The target is a DUF4180 domain-containing protein from Pseudoalteromonas.

Target sequence: MHQSFPLIICAQQELDYLKDESDLESFLFNLDENQKNQVILIAKNGQHFDLNNNQLAPLSDTDLAKRVTQHLTQEGICCLSKVTRLTTQQAFSLLES

Starting minibinder: PPPDEGGPPLYVPSRALADVLAADADWELVEVRPAADVPDEAERDRFLARGVDEVFLLRRRPQ

Predicted complex (target, then binder):
Amino acid sequence: MHQSFPLIICAQQELDYLKDESDLESFLFNLDENQKNQVILIAKNGQHFDLNNNQLAPLSDTDLAKRVTQHLTQEGICCLSKVTRLTTQQAFSLLES
Amino acid sequence: PPPDEGGPPLYVPSRALADVLAADADWELVEVRPAADVPDEAERDRFLARGVDEVFLLRRRPQ
């Protein structure tokens, strides 16, 4: 993998923020090979790629917002219902705050 | 098109969230106020219980 941390990772409908390689390894530890094949990584520059560093089609701003707000709501963050679109930079800002 | 429905003002607990919403043309950041000054008691208590000192007030703009 050639992208710099931090990264956003999506597996199925779950999303998480990865500070470093240790976070990535921890997230992947619980995934089987089929689940690993469905992983999407997102770099701060907006590039989407898989675990083999193949480029993927980016999530729409709407879909990114849906996944990020769902994650933050599960973490107990309130007041997200009005967030309907996020750029990549905005997503990182919310996840890092 | 007519403006979206004007609901009550929206209070959010962080500048990051306020900045995200304010970047959307539909929302304007109006003021920052102490969480203790949020009018609704239940909403105020939730902010204070989470250690939020200040809240960011947004208002939906007509477009």

Every structure and every change in binding described here is a computed prediction, and none has been measured.

The first mutant changes the binder's leucine 10 to glutamine, alanine 16 to tyrosine, tryptophan 27 to aspartate and phenylalanine 47 to valine. In the starting design, which is the initial baseline, Trp27 rests against target Lys82. The others only graze the target: Leu10 at Lys82, Ala16 at Ser93, Leu94 and Ser97, and Phe47 at Cys78. Predicted affinity falls sharply, and the mutant is set aside. No reliable bound structure emerges. Losing the indole ring beside the lysine may contribute, but no single substitution can be blamed.

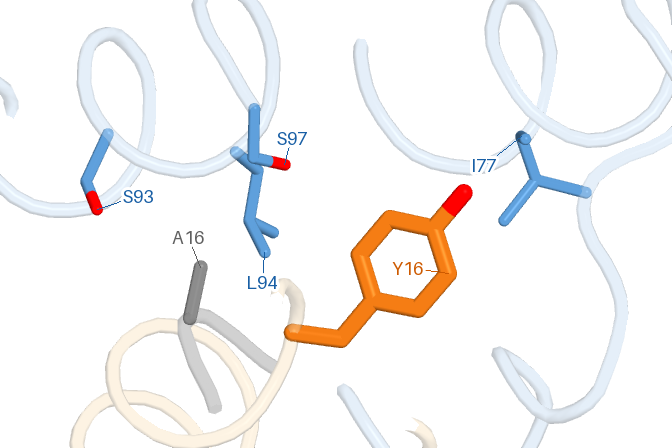
Alanine 16 to tyrosine, overlaid on the baseline pose near target Ser93, Leu94 and Ser97, with the old side chain gray, the new one orange and target residues blue. The close-ups each come from a single predicted structure, whose polar contacts are dashed; the text follows the consensus of the predictions, so the two can differ.

Another mutant combines leucine 10 to tyrosine, alanine 16 to glycine, leucine 17 to phenylalanine and valine 20 to alanine. Leu10 and Ala16 are peripheral, whereas on the binder's first helix Leu17 lies against target Leu80 and Leu94, and Val20 against target Leu86, Gln90 and Leu94. This is expected to be a much weaker binder. Its placement is uncertain, though glycine could loosen the helix and alanine would cover less of the target's leucines than valine does.

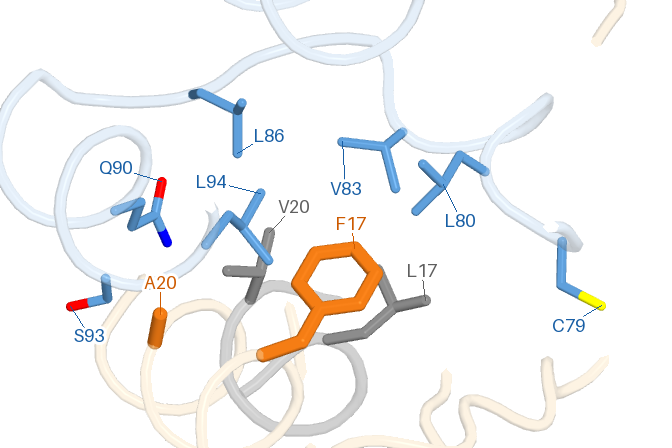
Leucine 17 to phenylalanine and valine 20 to alanine, with target Leu80, Leu86, Gln90 and Leu94.

Next come leucine 10 to isoleucine, valine 12 to lysine, leucine 21 to serine and phenylalanine 47 to tryptophan. Binder Leu21, also on the first helix, sits against target Lys82 and Val83, while Leu10, Val12 and Phe47 brush target Lys82, Cys79 and Cys78, respectively. The set is predicted to be severely damaging. The new contacts cannot be read with confidence; one plausible cost is that a small, polar serine gives up the nonpolar packing of Leu21.

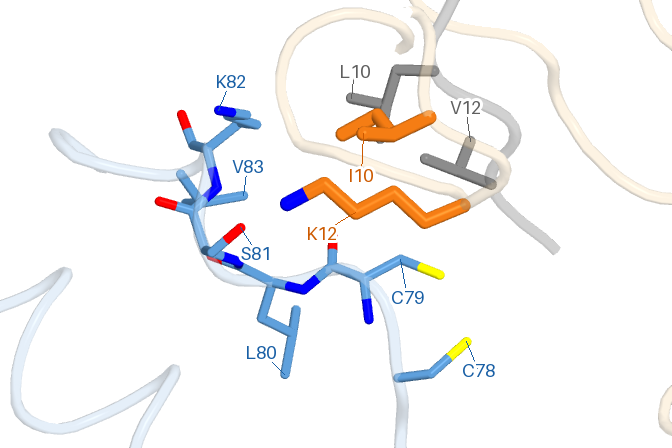
Leucine 10 to isoleucine and valine 12 to lysine, overlaid on the baseline pose beside target Cys78 through Val83.

Proline 13 to valine, alanine 16 to arginine, alanine 18 to glutamate and alanine 23 to glycine are tried together. Binder Pro13 and Ala18 have no consistent partner, Ala16 skims the target around Leu94, and Ala23 just reaches target Gln90. Predicted affinity drops steeply, and no dependable complex is found. Such faint original contacts do not explain the loss, which might instead reflect a change in the first helix or the loop leading into it.

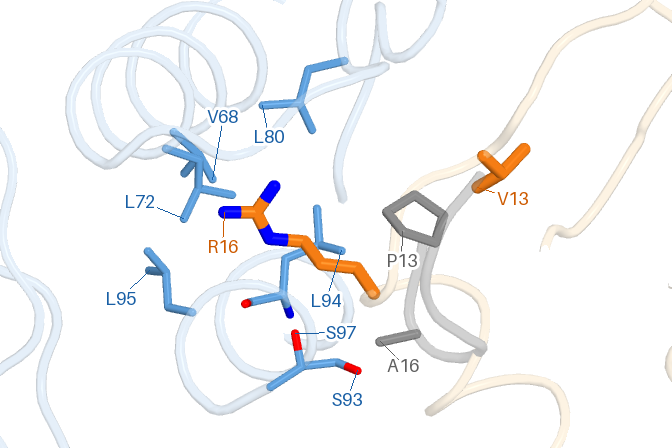
Alanine 16 to arginine and proline 13 to valine, overlaid on the baseline pose with target Leu72, Leu80, Leu94 and Ser97.

Leucine 21 to tyrosine alters only the binder residue lying against target Lys82 and Val83. Predicted affinity rises, and this mutant becomes the baseline. Tyr21 keeps that packing and adds a hydrogen bond to the backbone of target Cys79, while binder Val12 settles against the same cysteine. Tyrosine probably suits this target loop because its ring covers nonpolar atoms and its hydroxyl can reach an exposed backbone group.

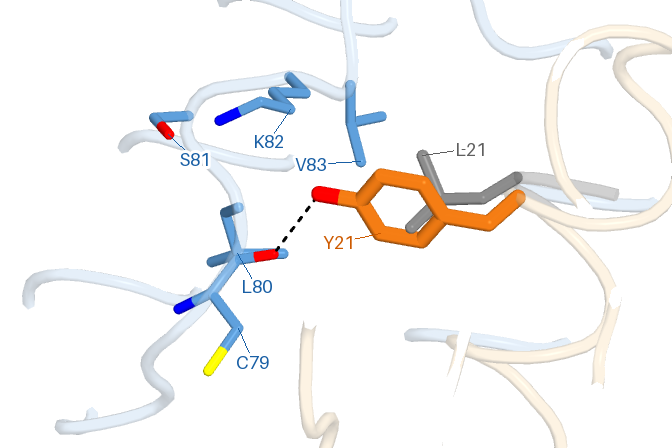
Leucine 21 to tyrosine, with target Cys79, Lys82 and Val83.

The following mutant carries leucine 10 to methionine, valine 12 to isoleucine, valine 20 to isoleucine and tyrosine 21 to arginine. In the baseline, target Cys79 is grazed by Leu10, contacted by Val12 and hydrogen-bonded by Tyr21, and Val20 nestles among target Val83, Leu86, Gln90 and Leu94. A far weaker binder is expected. With no trustworthy structure the cause is open, but arginine would remove the aromatic ring and bring a positive charge close to target Lys82.

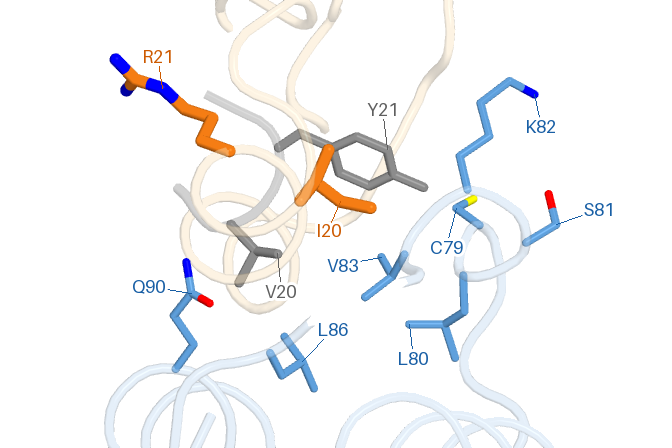
Tyrosine 21 to arginine and valine 20 to isoleucine, overlaid on the baseline pose with target Cys79, Lys82, Val83 and Leu86.

Leucine 17 to tyrosine is combined with tyrosine 21 to isoleucine, tryptophan 27 to isoleucine and phenylalanine 47 to tyrosine. All the original residues engage the target: Leu17 at Cys79, Leu80 and Leu94, Tyr21 at Cys79, Lys82 and Val83, Trp27 at Lys82, and Phe47 at Cys78 and Cys79. The combination is predicted to be highly damaging, and the binder cannot be placed reliably. Isoleucine cannot supply the side-chain hydrogen bond of Tyr21, which is one of several possible losses.

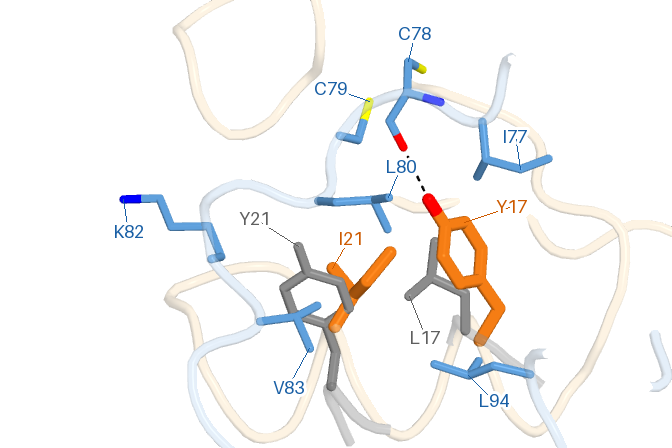
Leucine 17 to tyrosine and tyrosine 21 to isoleucine, with target Cys79, Leu80, Lys82 and Leu94.

Leucine 17 to methionine is made alone, where the binder meets target Cys79, Leu80 and Leu94. The substitution is predicted to be tolerated, with no clear gain, so the baseline keeps leucine. Met17 touches the same residues, suggesting that a flexible nonpolar chain of similar size fills this site about equally well.

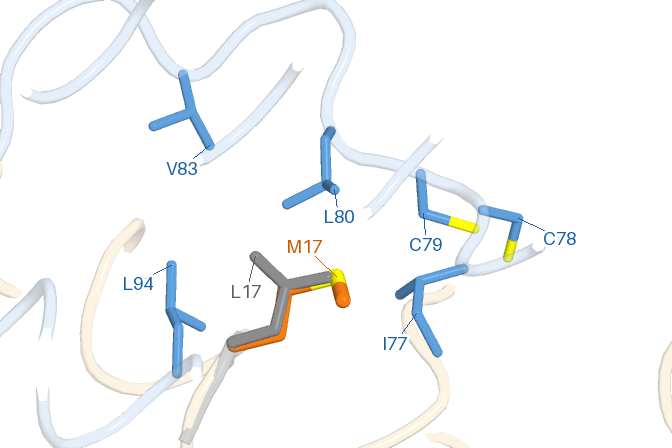
Leucine 17 to methionine, with target Cys79, Leu80 and Leu94.

On the binder's second helix, arginine 50 to glutamine replaces a residue that leans on target Gly76. Predicted affinity is essentially unchanged, and the baseline stands. Gln50 forms a hydrogen bond to the backbone of that glycine in place of the packing contact. The exchange may be roughly even because a surface hydrogen bond has to compete with water.

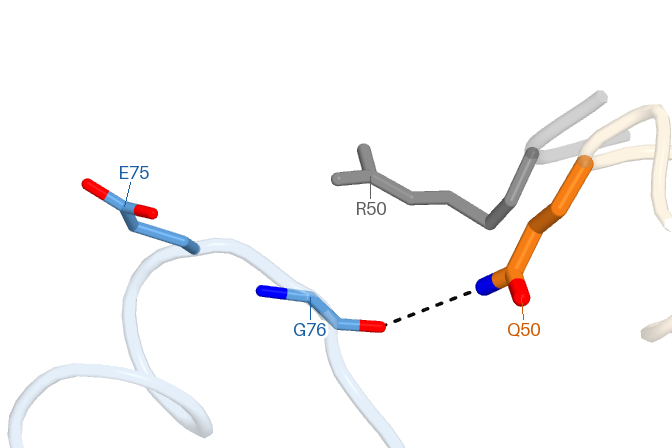
Arginine 50 to glutamine, with target Glu75 and Gly76.

Leucine 17 to arginine again changes only the binder side chain facing target Cys79, Leu80 and Leu94. Predicted affinity falls a long way, and no convincing bound arrangement remains. Here the loss belongs to one substitution. Since methionine is tolerated, the likely problem is putting a long, charged side chain on a nonpolar patch that offers little in return for the water it must shed.

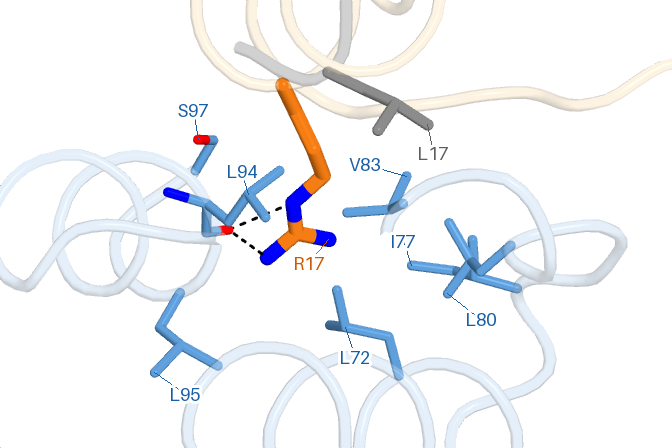
Leucine 17 to arginine, with target Ile77, Leu80, Val83 and Leu94.

A further mutant has tyrosine 11 to glutamine, alanine 16 to isoleucine, leucine 17 to phenylalanine and valine 20 to threonine. Binder Tyr11 lightly touches target Cys79, while Ala16, Leu17 and Val20 all bear on target Leu94. It is expected to be a much weaker binder, and its contacts are unresolved. Extra bulk at positions 16 and 17 could crowd the helix face, and threonine, although shaped like valine, brings a hydroxyl into largely nonpolar surroundings.

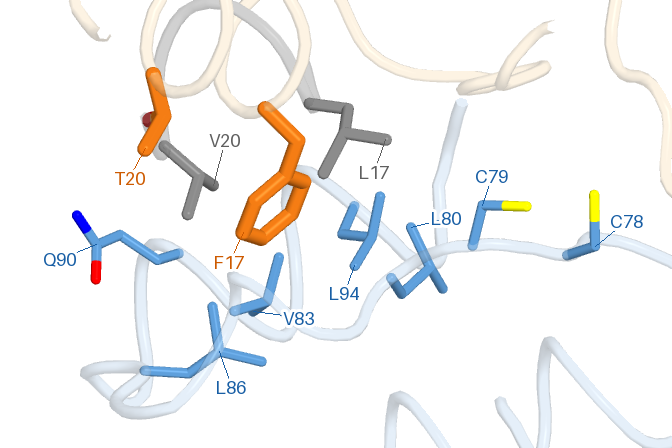
Leucine 17 to phenylalanine and valine 20 to threonine, with target Leu80, Val83, Leu86 and Leu94.

Glutamate 5 to proline, leucine 10 to glutamate, valine 20 to alanine and tyrosine 21 to leucine form the next set. Binder Glu5 has no stable contact and Leu10 only a marginal one, but Val20 and Tyr21 flank target Val83, with the tyrosine bonded to target Cys79. Predicted affinity falls heavily. No pose is well supported, though shrinking Val20 while undoing the earlier tyrosine gain would plausibly weaken neighboring anchors at once.

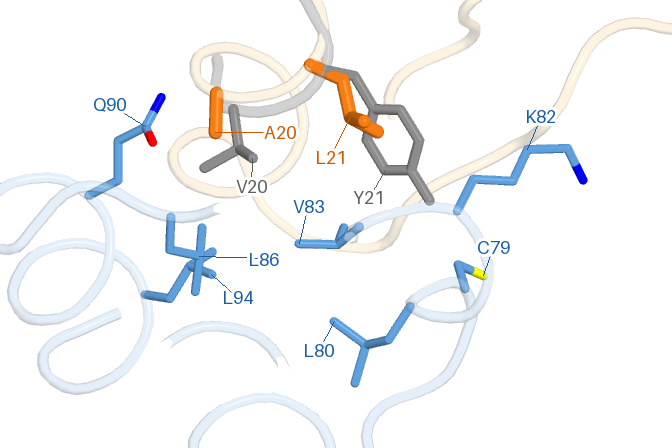
Valine 20 to alanine and tyrosine 21 to leucine, overlaid on the baseline pose with target Cys79, Val83, Leu86 and Leu94.

Tyrosine 11 to phenylalanine is joined by valine 12 to serine, serine 14 to asparagine and leucine 17 to alanine. Binder Tyr11 and Ser14 skim target Cys79 and Ser97, respectively; Val12 and Leu17 both press on that cysteine, and Leu17 also on target Leu80 and Leu94. Together the substitutions are predicted to be very damaging. The complex is too uncertain to inspect, but the shorter side chains at 12 and 17 would probably leave nonpolar target surface uncovered.

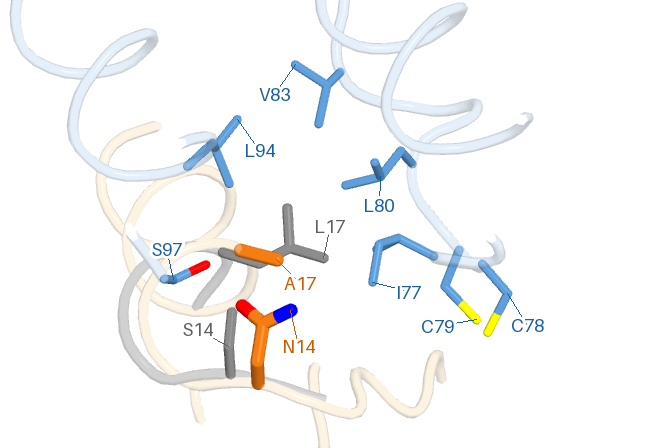
Leucine 17 to alanine and serine 14 to asparagine, with target Cys79, Leu80, Leu94 and Ser97.

Tyrosine 21 to phenylalanine removes just the hydroxyl from the binder residue that contacts target Cys79, Lys82 and Val83. The mutant is expected to be a weaker binder, so tyrosine stays. Phe21 still lies against target Lys82 and Val83, but the backbone hydrogen bond is gone, and binder Val12 and Phe47 lose their packing against target Cys79. The hydroxyl therefore seems to matter beyond the ring itself, perhaps by holding the target loop where other binder residues can reach it.

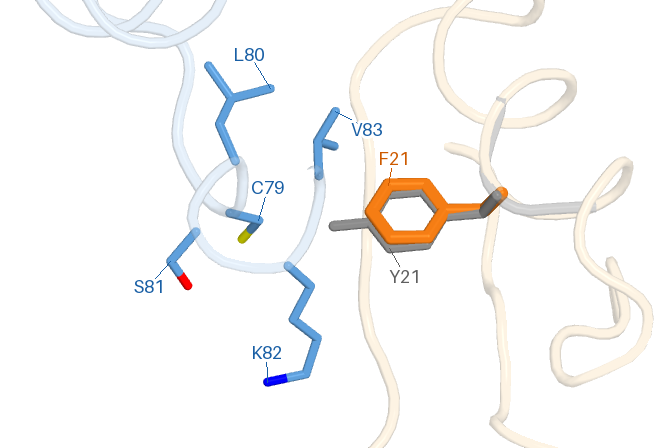
Tyrosine 21 to phenylalanine, with target Cys79, Lys82 and Val83.

Tyrosine 21 to phenylalanine then appears alongside tyrosine 11 to histidine, alanine 16 to serine and alanine 23 to methionine. Besides the Tyr21 contacts, this involves binder Ala16 against target Leu94, and the glancing approaches of Tyr11 to target Cys79 and Ala23 to target Gln90. Predicted affinity falls sharply, leaving no credible bound structure. The loss exceeds that from phenylalanine alone, so the accompanying substitutions probably add a cost.

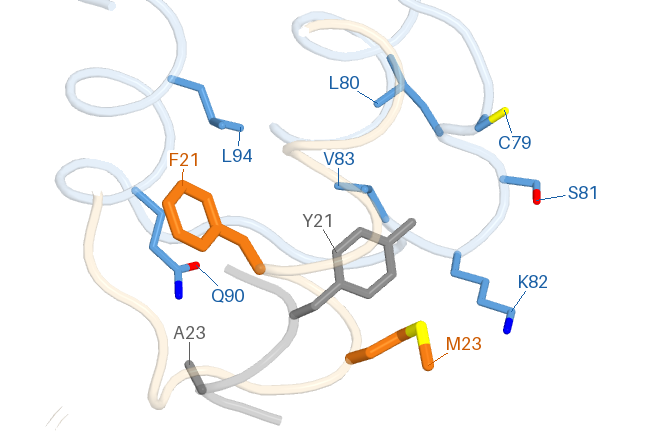
Tyrosine 21 to phenylalanine and alanine 23 to methionine, with target Cys79, Lys82, Val83 and Gln90.

Another set brings together leucine 17 to methionine, aspartate 24 to serine, phenylalanine 47 to isoleucine and arginine 50 to glutamine. Binder Leu17 meets target Cys79, Leu80 and Leu94, Phe47 covers target Cys78 and Cys79, Arg50 rests on target Gly76, and Asp24 has no regular partner. The combination is predicted to be advantageous, and all four substitutions enter the baseline.

Met17 retains the leucine's contacts, Ser24 remains unengaged and Ile47 only brushes the cysteines. Gln50 now hydrogen-bonds to the backbone of target Gly76 and Cys78 and lies against target Ile77 and Cys78. Elsewhere, binder Tyr21 gains a bond to the backbone of target Lys82, although binder Arg60 comes near that lysine's like charge and Ala16 loses its packing with target Leu94. Met17 and Gln50 each make little difference alone. A smaller residue at 47 may let the glutamine approach the loop more closely, but no mutant isolates that effect.

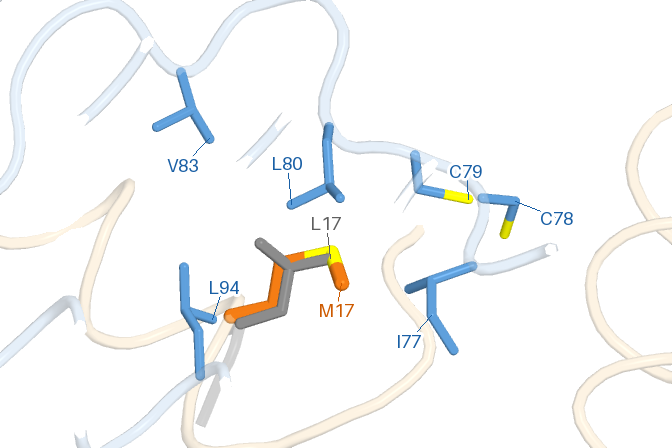
Leucine 17 to methionine, with target Ile77, Cys78, Cys79, Leu80 and Leu94.

From this baseline come tyrosine 11 to phenylalanine, methionine 17 to serine, tyrosine 21 to proline and alanine 23 to proline. Binder Tyr11 and Ala23 are at the fringe, whereas Met17 covers target Cys79, Leu80 and Leu94, and Tyr21 bonds to target Cys79 and Lys82. The result is expected to be a far weaker binder, with no well-defined position on the target. Central side chains are lost, and the prolines, which lack a backbone amide hydrogen, may also break the first helix.

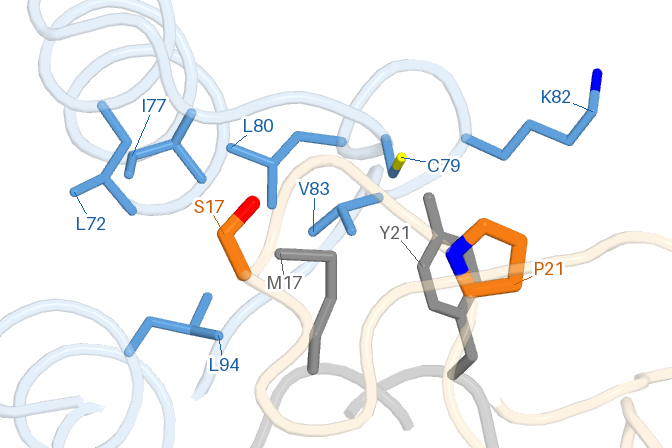
Tyrosine 21 to proline and methionine 17 to serine, overlaid on the baseline pose with target Cys79, Leu80, Lys82 and Leu94.

Proline 13 to isoleucine is tested with aspartate 19 to valine, tyrosine 21 to leucine and glutamine 50 to arginine. Binder Pro13 now sits against target Cys78 and Cys79, Asp19 makes no lasting contact, and Tyr21 and Gln50 bond to the backbone of the target loop. Predicted affinity falls greatly. The new interface cannot be established, but reverting positions 21 and 50 probably sacrifices much of the hydrogen bonding along that loop.

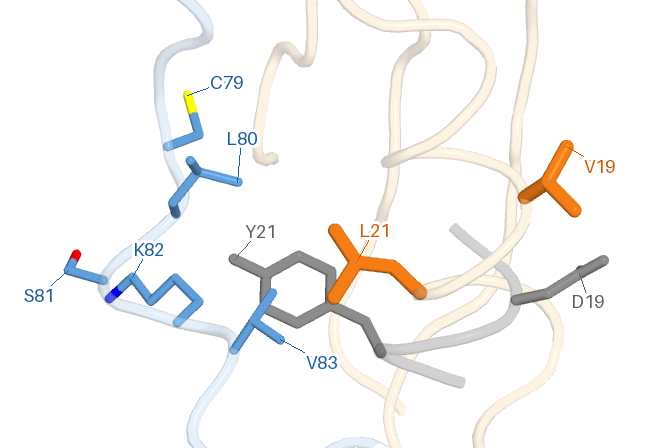
Tyrosine 21 to leucine and aspartate 19 to valine, with target Cys79, Lys82 and Val83.

Proline 1 to asparagine, aspartate 4 to proline, proline 9 to tyrosine and aspartate 53 to serine are made together. Position 9 is on the binder's first strand and the others are in loops, none in steady contact with the target. Predicted affinity rises, and the mutant becomes the baseline. The new residues make no steady contact either, so direct interactions do not explain the gain. Binder Arg60 is no longer close to target Lys82, which might ease charge repulsion.

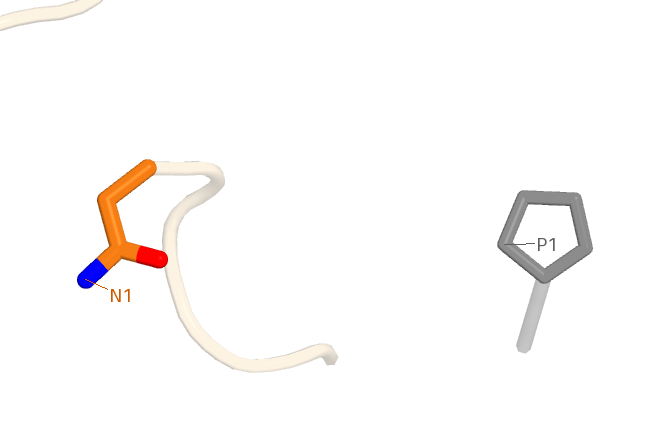
Proline 1 to asparagine, with the previous binder overlaid on the new pose and no target residue near enough to draw.

This mutant is the best design overall and is expected to be a much stronger binder than the starting one. It carries Tyr21, then Met17, Ser24, Ile47 and Gln50, and then Asn1, Pro4, Tyr9 and Ser53.

Final sequence: NPPPEGGPYLYVPSRAMADVYAASADWELVEVRPAADVPDEAERDRILAQGVSEVFLLRRRPQ

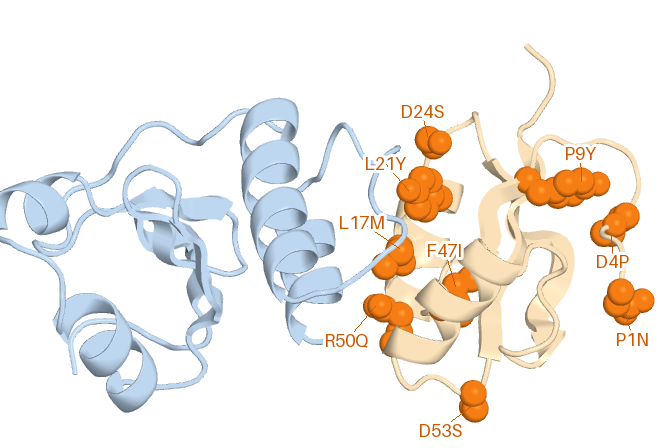
The whole final complex, with the target pale blue, the binder pale orange and side chains that differ from the start as orange spheres.

The predictions favor a binder that covers the target's nonpolar patch at Leu80, Val83, Leu86 and Leu94 while hydrogen-bonding to the backbone of its loop from Gly76 to Lys82. The clearest preference is for tyrosine at binder position 21, where a ring with a hydroxyl does better than either leucine or phenylalanine. Position 17 suits a medium-sized nonpolar chain, leucine or methionine. Valine fits at 20, although its replacements are tested only alongside other substitutions. Glutamine at 50 bonds to the target backbone at Gly76 and Cys78, with a predicted benefit seen only in company with Met17, Ser24 and Ile47. Nonpolar support comes from binder Val12 and Pro13 at the target's cysteines, and from binder Leu10 and Trp27 along target Lys82.

The predictions argue most directly against arginine at binder position 17 and against removing the Tyr21 hydroxyl. Less certainly, because the evidence comes from combined substitutions, they disfavor small or polar residues at 17 and 20, aromatic bulk at 17, glycine or proline within the first helix, and positive charge near target Lys82.